# Designing a minibinder against a Lentilactobacillus DUF4828 protein

The target is a DUF4828 domain-containing protein from Lentilactobacillus, possibly represented here by just one domain. Its site spans strands and loops, mixing hydrophobic side chains with acidic and basic ones.

Target sequence: MRKRSFFIFMVSFLISLFHTKRTPKHRPDPADPMFFVGTWQFKDHRERVHRLEIDPDLKLLIDGKDMSAKVSLLTRYELSYVDKFGYKLEIRGNEARPIKFYDESENYTYDLQSANEIEQSN

Starting binder, 81 residues: SYEEALLAAAERAESPELAREILEAAAFVRRNREEFERRRAAQPDPAARERVYNEFIREIGRQVGGSVVREIQYGRIDLEQ

Modelled complex:
Amino acid sequence: MRKRSFFIFMVSFLISLFHTKRTPKHRPDPADPMFFVGTWQFKDHRERVHRLEIDPDLKLLIDGKDMSAKVSLLTRYELSYVDKFGYKLEIRGNEARPIKFYDESENYTYDLQSANEIEQSN
Amino acid sequence: SYEEALLAAAERAESPELAREILEAAAFVRRNREEFERRRAAQPDPAARERVYNEFIREIGRQVGGSVVREIQYGRIDLEQ
């Protein structure tokens, strides 16, 4: 009885794949590079604050230094680079903004904050 | 020199762990300075010399750790000064 149910499920699943209209161009909302553009901050595990800037051309600066990073991936919620030393740098967002920064050189993921929110302190 | 810049950075490091890593980088730089300078000087153009520099920094990261590499990359340590 359960094996017959599994077979019917598998057949229905395959039929469903064909009924998806075979539209490989049905895309989620396109990536918007402006989602990542801005001035961000992260705190390292030594409690130092770093400024992370992404301009409209997706140029990446950290602490005012051009990382000479090349974009390797851009999706709606992920922007990844390879820097001049060959390390991957990955910025991930939630629905609101970028929230995480992964640095392969340290194999560590930092929390990103908006620099404008921090600069409003008193 | 690179070694001098690293030694100065170690004195101002915000944690003992970072200071130790920077000192290890200084020792690595001291041990490898002549080979690095020879490899860089052998390169015919600025782009090739920059690749040798970038490879040297990457090797510091492999031997010592990525924190010192990021201190250099973020400009908190200026090796050219």
């Amino acid at each position: 009885m359960r094996k017959r149910s599994f077979f019917i499920f598998m057949v229905s699943f395959l039929i469903s794949l064909f009924h998806t209209k075979r539209t490989p161009k049905h895309r989620p909302d396109p990536a918007d590079p402006m989602f990542f553009v801005g001035t961000w901050q992260f705190k390292d595990h030594r409690e130092r604050v770093h400024r992370l800037e992404i301009d409209p051309d997706l140029k990446l600066l950290i602490d005012g230094k051009d990382m000479s990073a090349k974009v390797s991936l851009l999706t709606r919620y992920e922007l990844s680079y390879v820097d001049k030393f060959g390390y991957k740098l990955e910025i991930r967002g939630n629905e609101a903004r970028p929230i995480k920064f992964y640095d392969e050189s340290e194999n560590y993921t930092y929390d990103l904050q908006s620099a404008n929110e921090i600069e409003q302190s008193n | 020199s690179y070694e001098e810049a690293l030694l100065a950075a170690a004195e101002r490091a915000e944690s003992p762990e970072l200071a130790r890593e920077i000192l290890e980088a200084a020792a690595f730089v001291r041990r490898n300075r002549e080979e690095f300078e020879r490899r860089r000087a052998a390169q015919p153009d600025p782009a090739a010399r920059e690749r040798v520099y970038n490879e040297f920094i990457r090797e510091i990261g492999r031997q010592v750790g990525g924190s010192v590499v990021r201190e250099i990359q973020y400009g908190r340590i200026d090796l050219e000064q």

At the start, binder helix 3 lies against target F85, while helix 4 reaches target I62 and M67 and the acidic pair D83 and D103. All structures and outcomes here are computed, so the verdicts reflect predicted interface scores and no measured affinity.

Each design modifies the current lead, initially the starting binder. Target residues are labeled as such; all others belong to the binder.

## The hydrophobic contacts

The first design is L18E/I57T. L18 in helix 2 rests against target R46, and I57 in helix 3 against target F85. The pair underperforms in silico and is dropped. With no reliable placement of the binder, new contacts are unknown, but making two hydrophobic positions polar plausibly costs packing.

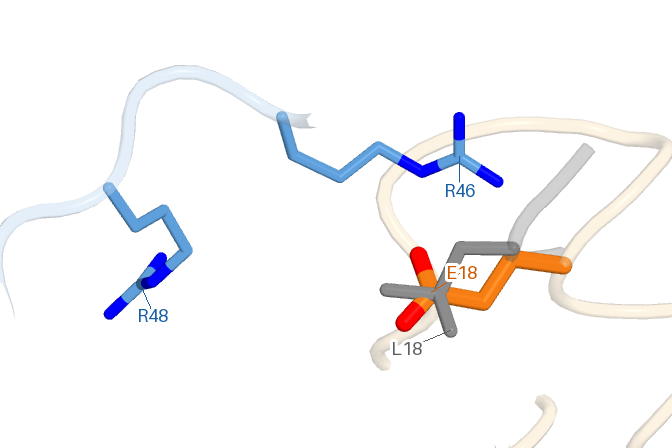
L18E beside target R46 and R48, with the old side chain gray, the new one orange and target residues blue. Throughout, dashed lines are the polar contacts of just the one model drawn; the text counts only contacts that most of the models share.

I57L/G66A changes the isoleucine on target F85 and a helix 4 glycine that grazes target S105 and E106. This is a poorer predicted binder, with an uncertain pose. Either altered branching or the added methyl group could disturb the fit.

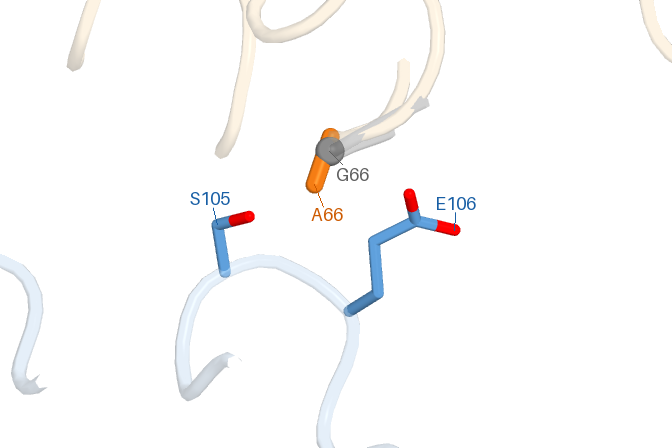
G66A near target S105 and E106, overlaid on the earlier pose.

S67H/Y74L replaces a serine hydrogen-bonded to target E106 and a tyrosine lying against target H50, I62 and M67. It is far superior by the score and becomes the current lead. H67 contacts target E106, L74 retains target I62 and M67, and R58 gains a hydrogen bond to the target K84 backbone. Leucine may fit this hydrophobic patch more comfortably than a ring, although neither replacement is tested alone.

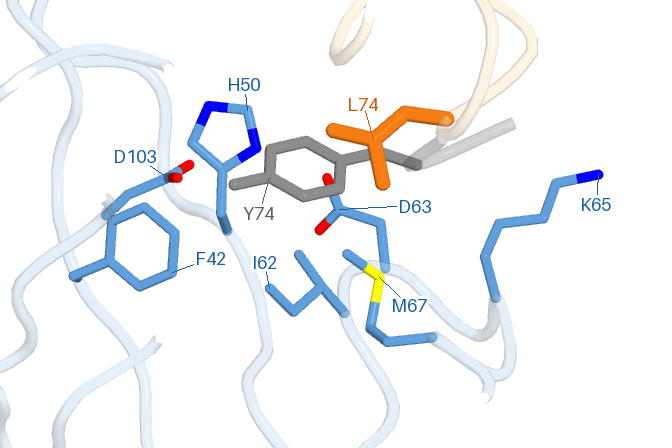
Y74L among target F42, H50, I62, M67 and neighboring residues.

## Around target F85 and Y87

In R58V/Q73S, both original residues touch target F85. R58 also bonds to the target K84 backbone, while Q73 lies against target M67 and bonds to its backbone. The change is computed to be strongly unfavorable. V58 and S73 keep only target F85, suggesting that they are too short to reach the other partners.

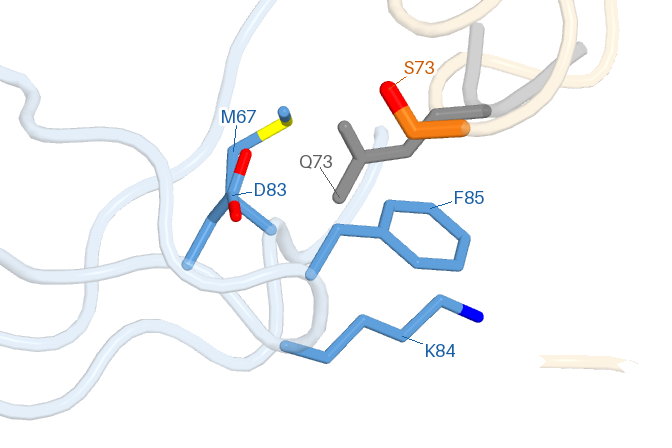
Q73S with target M67, D83, K84 and F85.

R58Y/Q73R replaces the same residues, with their backbone bonds to target K84 and M67. It outperforms the current lead in silico and is carried forward. Y58 spreads across target F85, G86 and Y87, its backbone hydrogen-bonding to the last, as does that of R62. R73 keeps target M67 and F85, bonds to target S105, and takes over R70's salt bridges to target D83 and D103. The broader aromatic contact may contribute, but the charge pairing shifts at the same time.

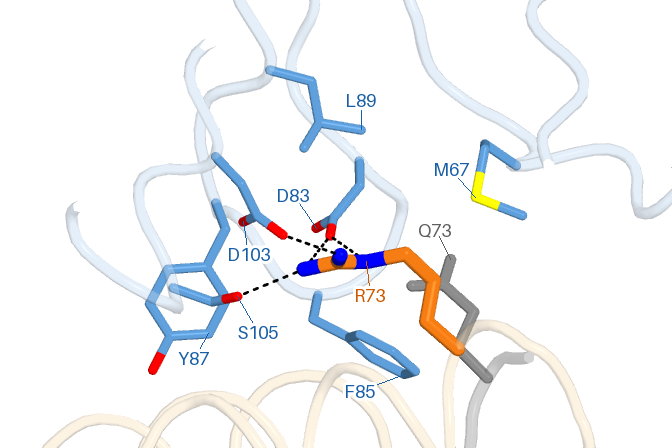
Q73R amid target M67, D83, F85, D103 and S105.

G61I/G66K adds side chains where G61 brushes target Y87 and G66 brushes target S105 and E106. The design is far inferior by the score and cannot be placed with confidence. These glycines may allow a close approach that bulky residues obstruct.

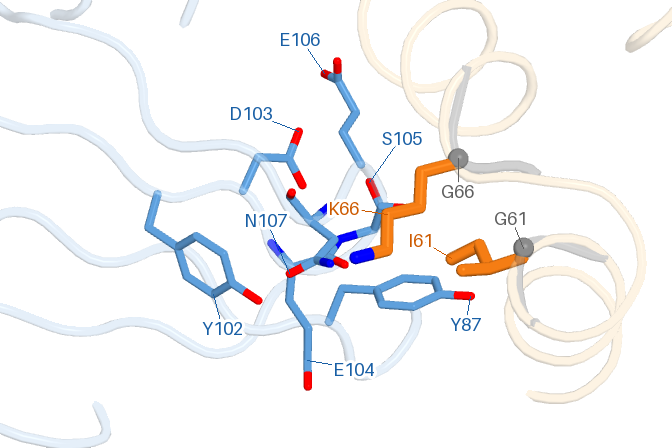
G61I/G66K superimposed on the earlier pose, near target Y87, S105 and E106.

Next, I57V/R62M alters the isoleucine against target F85 and the arginine whose backbone bonds to target Y87. It is expected to hurt considerably, and no dependable pose emerges. Valine may leave a packing gap; methionine could in principle keep a backbone bond, so its role is unclear.

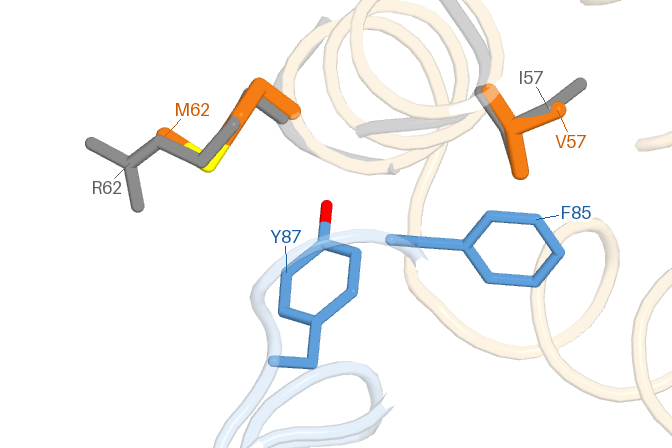
I57V/R62M laid onto the earlier pose beside target F85 and Y87.

Y58R/R62E exchanges the ring covering target F85, G86 and Y87, along with that same arginine. The result is a poorer predicted binder. R58 bonds to the backbones of target F85 and G86 and touches target Y87, which E62 hardly reaches. The new hydrogen bonds apparently do not make up for the lost ring packing and bonds to target Y87.

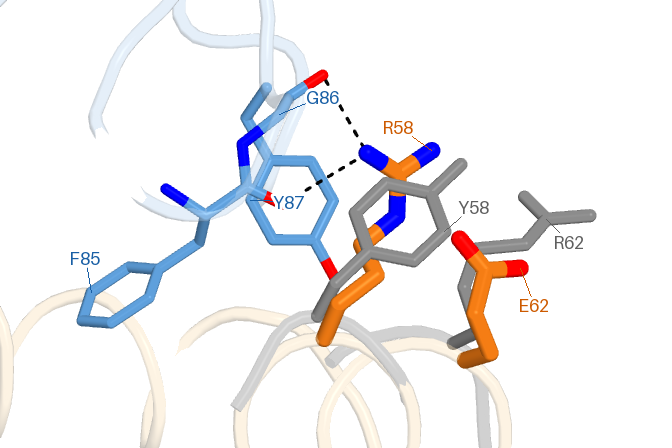
Y58R/R62E against target F85, G86 and Y87.

In N54L/R73A, the asparagine contacts target K84 and F85 and bonds to the former's backbone, while the arginine spans target M67, F85, S105 and the acidic pair. This design underperforms in silico. L54 keeps the packing without the hydrogen bond, and A73 touches only target F85. Lost polar contacts and reduced reach are likely causes.

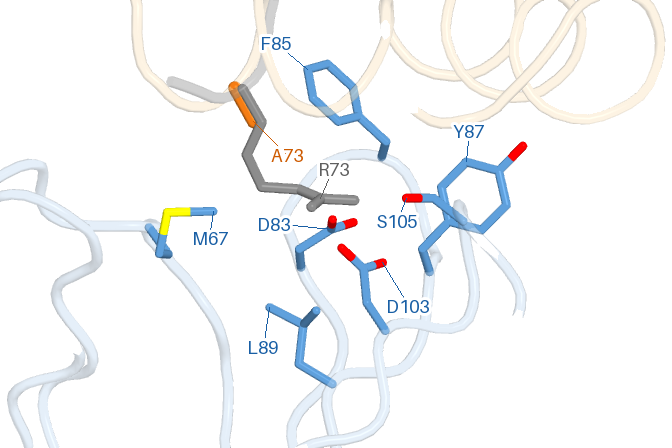
R73A with target M67, D83, F85, D103 and S105.

## Helix 4 and the adjoining loop

H67S/R76Y replaces a histidine that now only skims target E106 and a loop arginine that pairs with target D63 but sits near target R48. It is computed to be favorable, giving a new current lead. S67 and Y76 make only glancing contact with target E106 and D63, respectively. Relief of repulsion from target R48 may therefore outweigh the lost salt bridge.

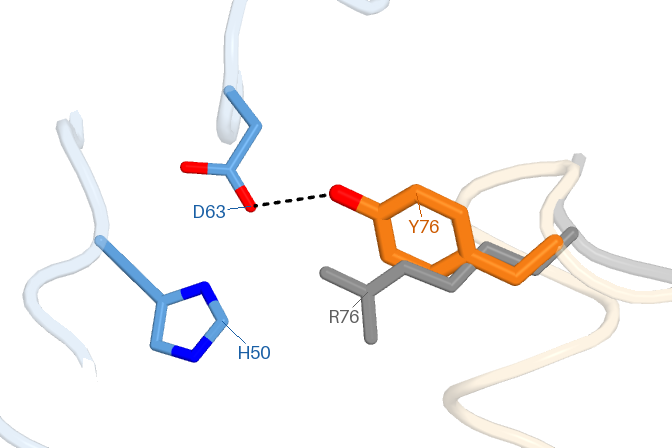
R76Y near target H50 and D63.

R73V/L74V changes the arginine linking target M67 and F85 to the acidic pair, and the leucine on target I62 and M67. The design is a much poorer predicted binder, with no trustworthy pose. Valines have short reach and suit helices poorly, and either property could matter.

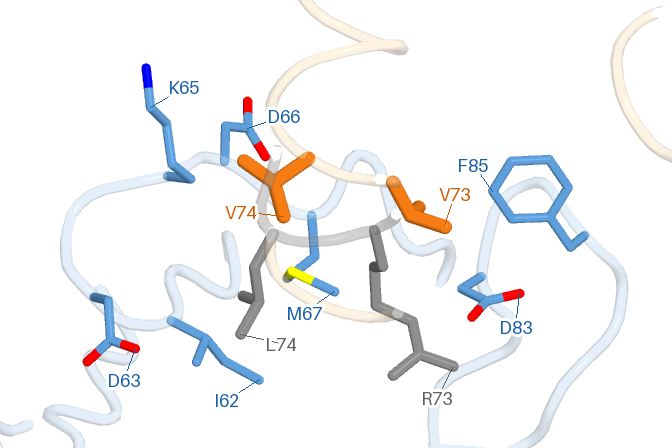
R73V/L74V with target I62, M67, D83 and F85.

G66Q/Y76S acts on two light contacts, G66 by target S105 and E106 and Y76 by target D63. It underperforms badly in silico, leaving the binder's position unresolved. Crowding at 66 would fit the earlier alanine and lysine designs, though losing the tyrosine may also count.

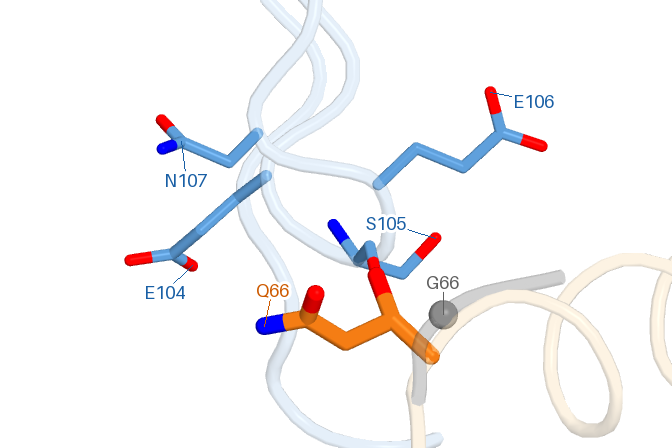
G66Q beside target E104, S105, E106 and N107.

L74F/G75E replaces the leucine on target I62 and M67 and a loop glycine just touching target K65. By the score it is far inferior, and its placement is unreliable. The ring may be too bulky for the patch, or the loop may need glycine's backbone freedom.

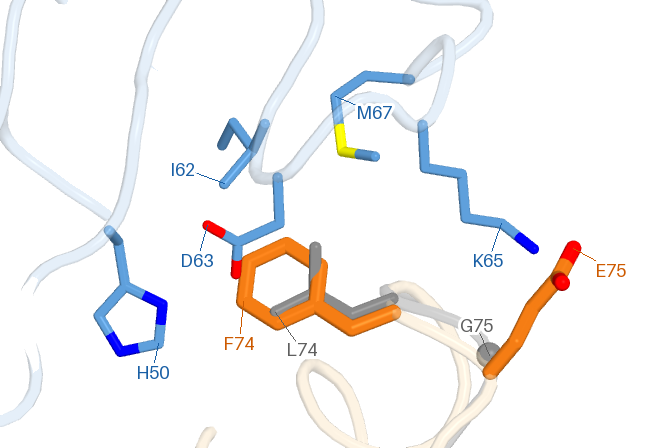
L74F/G75E overlaid on the earlier pose, with target H50, I62, D63, K65 and M67.

## The charged groups and their aromatic neighbors

In V69I/R70Y, the valine touches target F85, Y87 and S105, while the arginine pairs with target E106 close to target R48. The score is essentially unchanged, so the current lead stays. I69 keeps target Y87 and S105, and Y70 hydrogen-bonds to target D44 and H50 while touching target D44 and E106. These gains may offset the lost salt bridge and reduced packing on target F85.

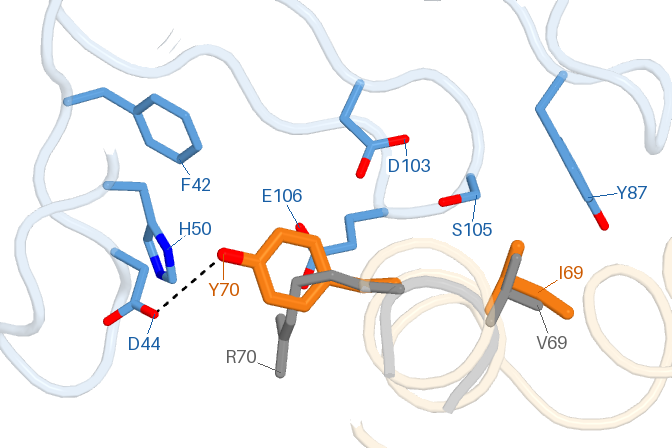
V69I/R70Y among target D44, H50, Y87, S105 and E106.

N54H/Y58R changes the asparagine on target K84 and F85 and the tyrosine across target F85, G86 and Y87. It is computed to be very unfavorable. H54 preserves the asparagine's contacts, but R58 retains only target Y87, and R62 loses its backbone bond there. Loss of the ring is the likelier cause, consistent with Y58R/R62E.

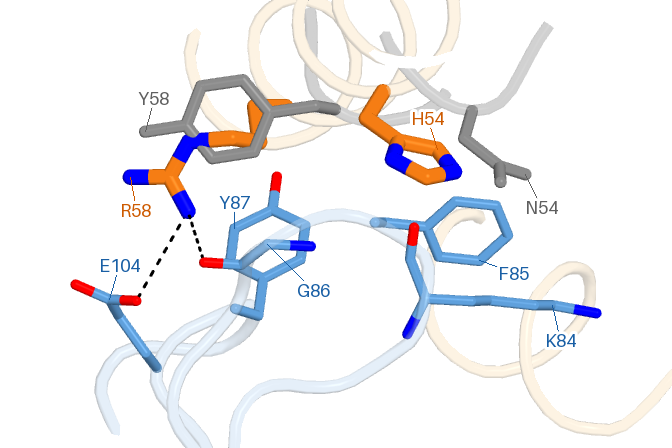
N54H/Y58R with target K84, F85, G86, Y87 and E104.

Y58F/R70E alters that same tyrosine and the arginine paired with target E106. The combination is expected to hurt greatly. F58 reproduces the tyrosine's contacts, whereas E70 sits near the negative charges of target D103 and E106. Repulsion is the more plausible explanation, though a role for the missing hydroxyl is not excluded.

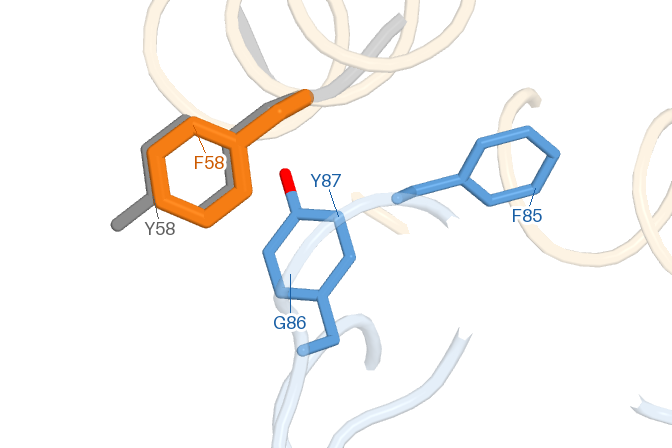
Y58F against target F85, G86 and Y87.

E14D/R73Q replaces a loop glutamate that pairs with target R46 and R48, and the arginine bridging to target D83 and D103. This is a better predicted binder, and both replacements are kept. D14 scarcely reaches the target arginines, although L18 now rests on target R46. Q73 keeps target M67 and F85 and regains the bond to the former's backbone, while R70 returns to the acidic pair. Dividing the work this way may suit the site better than having two arginines close together, but E14D could also contribute.

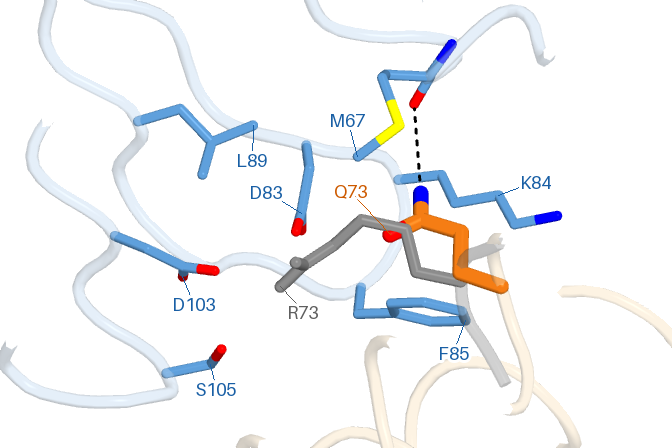
R73Q amid target M67, D83, F85, D103 and S105.

## The whole interface

The E14D/R73Q design is the best overall, far superior to the start by the score and with a confidently predicted interface. Because positions 67 and 73 return to their original residues, its net replacements are E14D/R58Y/Y74L/R76Y.

Final sequence: SYEEALLAAAERADSPELAREILEAAAFVRRNREEFERRRAAQPDPAARERVYNEFIYEIGRQVGGSVVREIQLGYIDLEQ

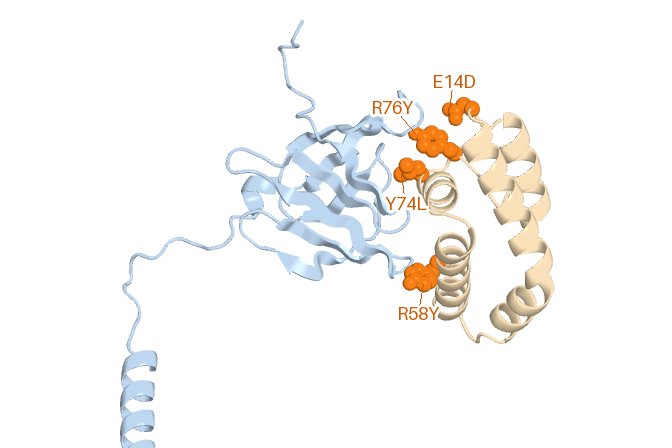
The final complex, with the target pale blue, the binder pale orange and side chains that differ from the start as orange spheres.

The predictions favor a binder that surrounds target F85 using N54, I57, Y58, V69 and Q73. An aromatic residue at 58 extends that contact to target G86 and Y87, supported by R62. Medium-sized leucine suits position 74, where it finally rests on target I62 and K65.

Around this core, the favored arrangement has R70 pairing with target D83 and D103, a long polar side chain at 73 reaching target M67, and E71 pairing with target R48. Neutral Y76 hydrogen-bonds to target D63, and L18 lies against target R46. Glycine at 66 appears to leave room for a backbone-to-backbone hydrogen bond with target S105.

Since replacements come in pairs, these preferences remain inferences. With that caution, the predictions argue against negative charge at 70, short side chains at 73, valine or a ring at 74, giving up the ring at 58, and replacing I57 or the glycines at 61, 66 and 75.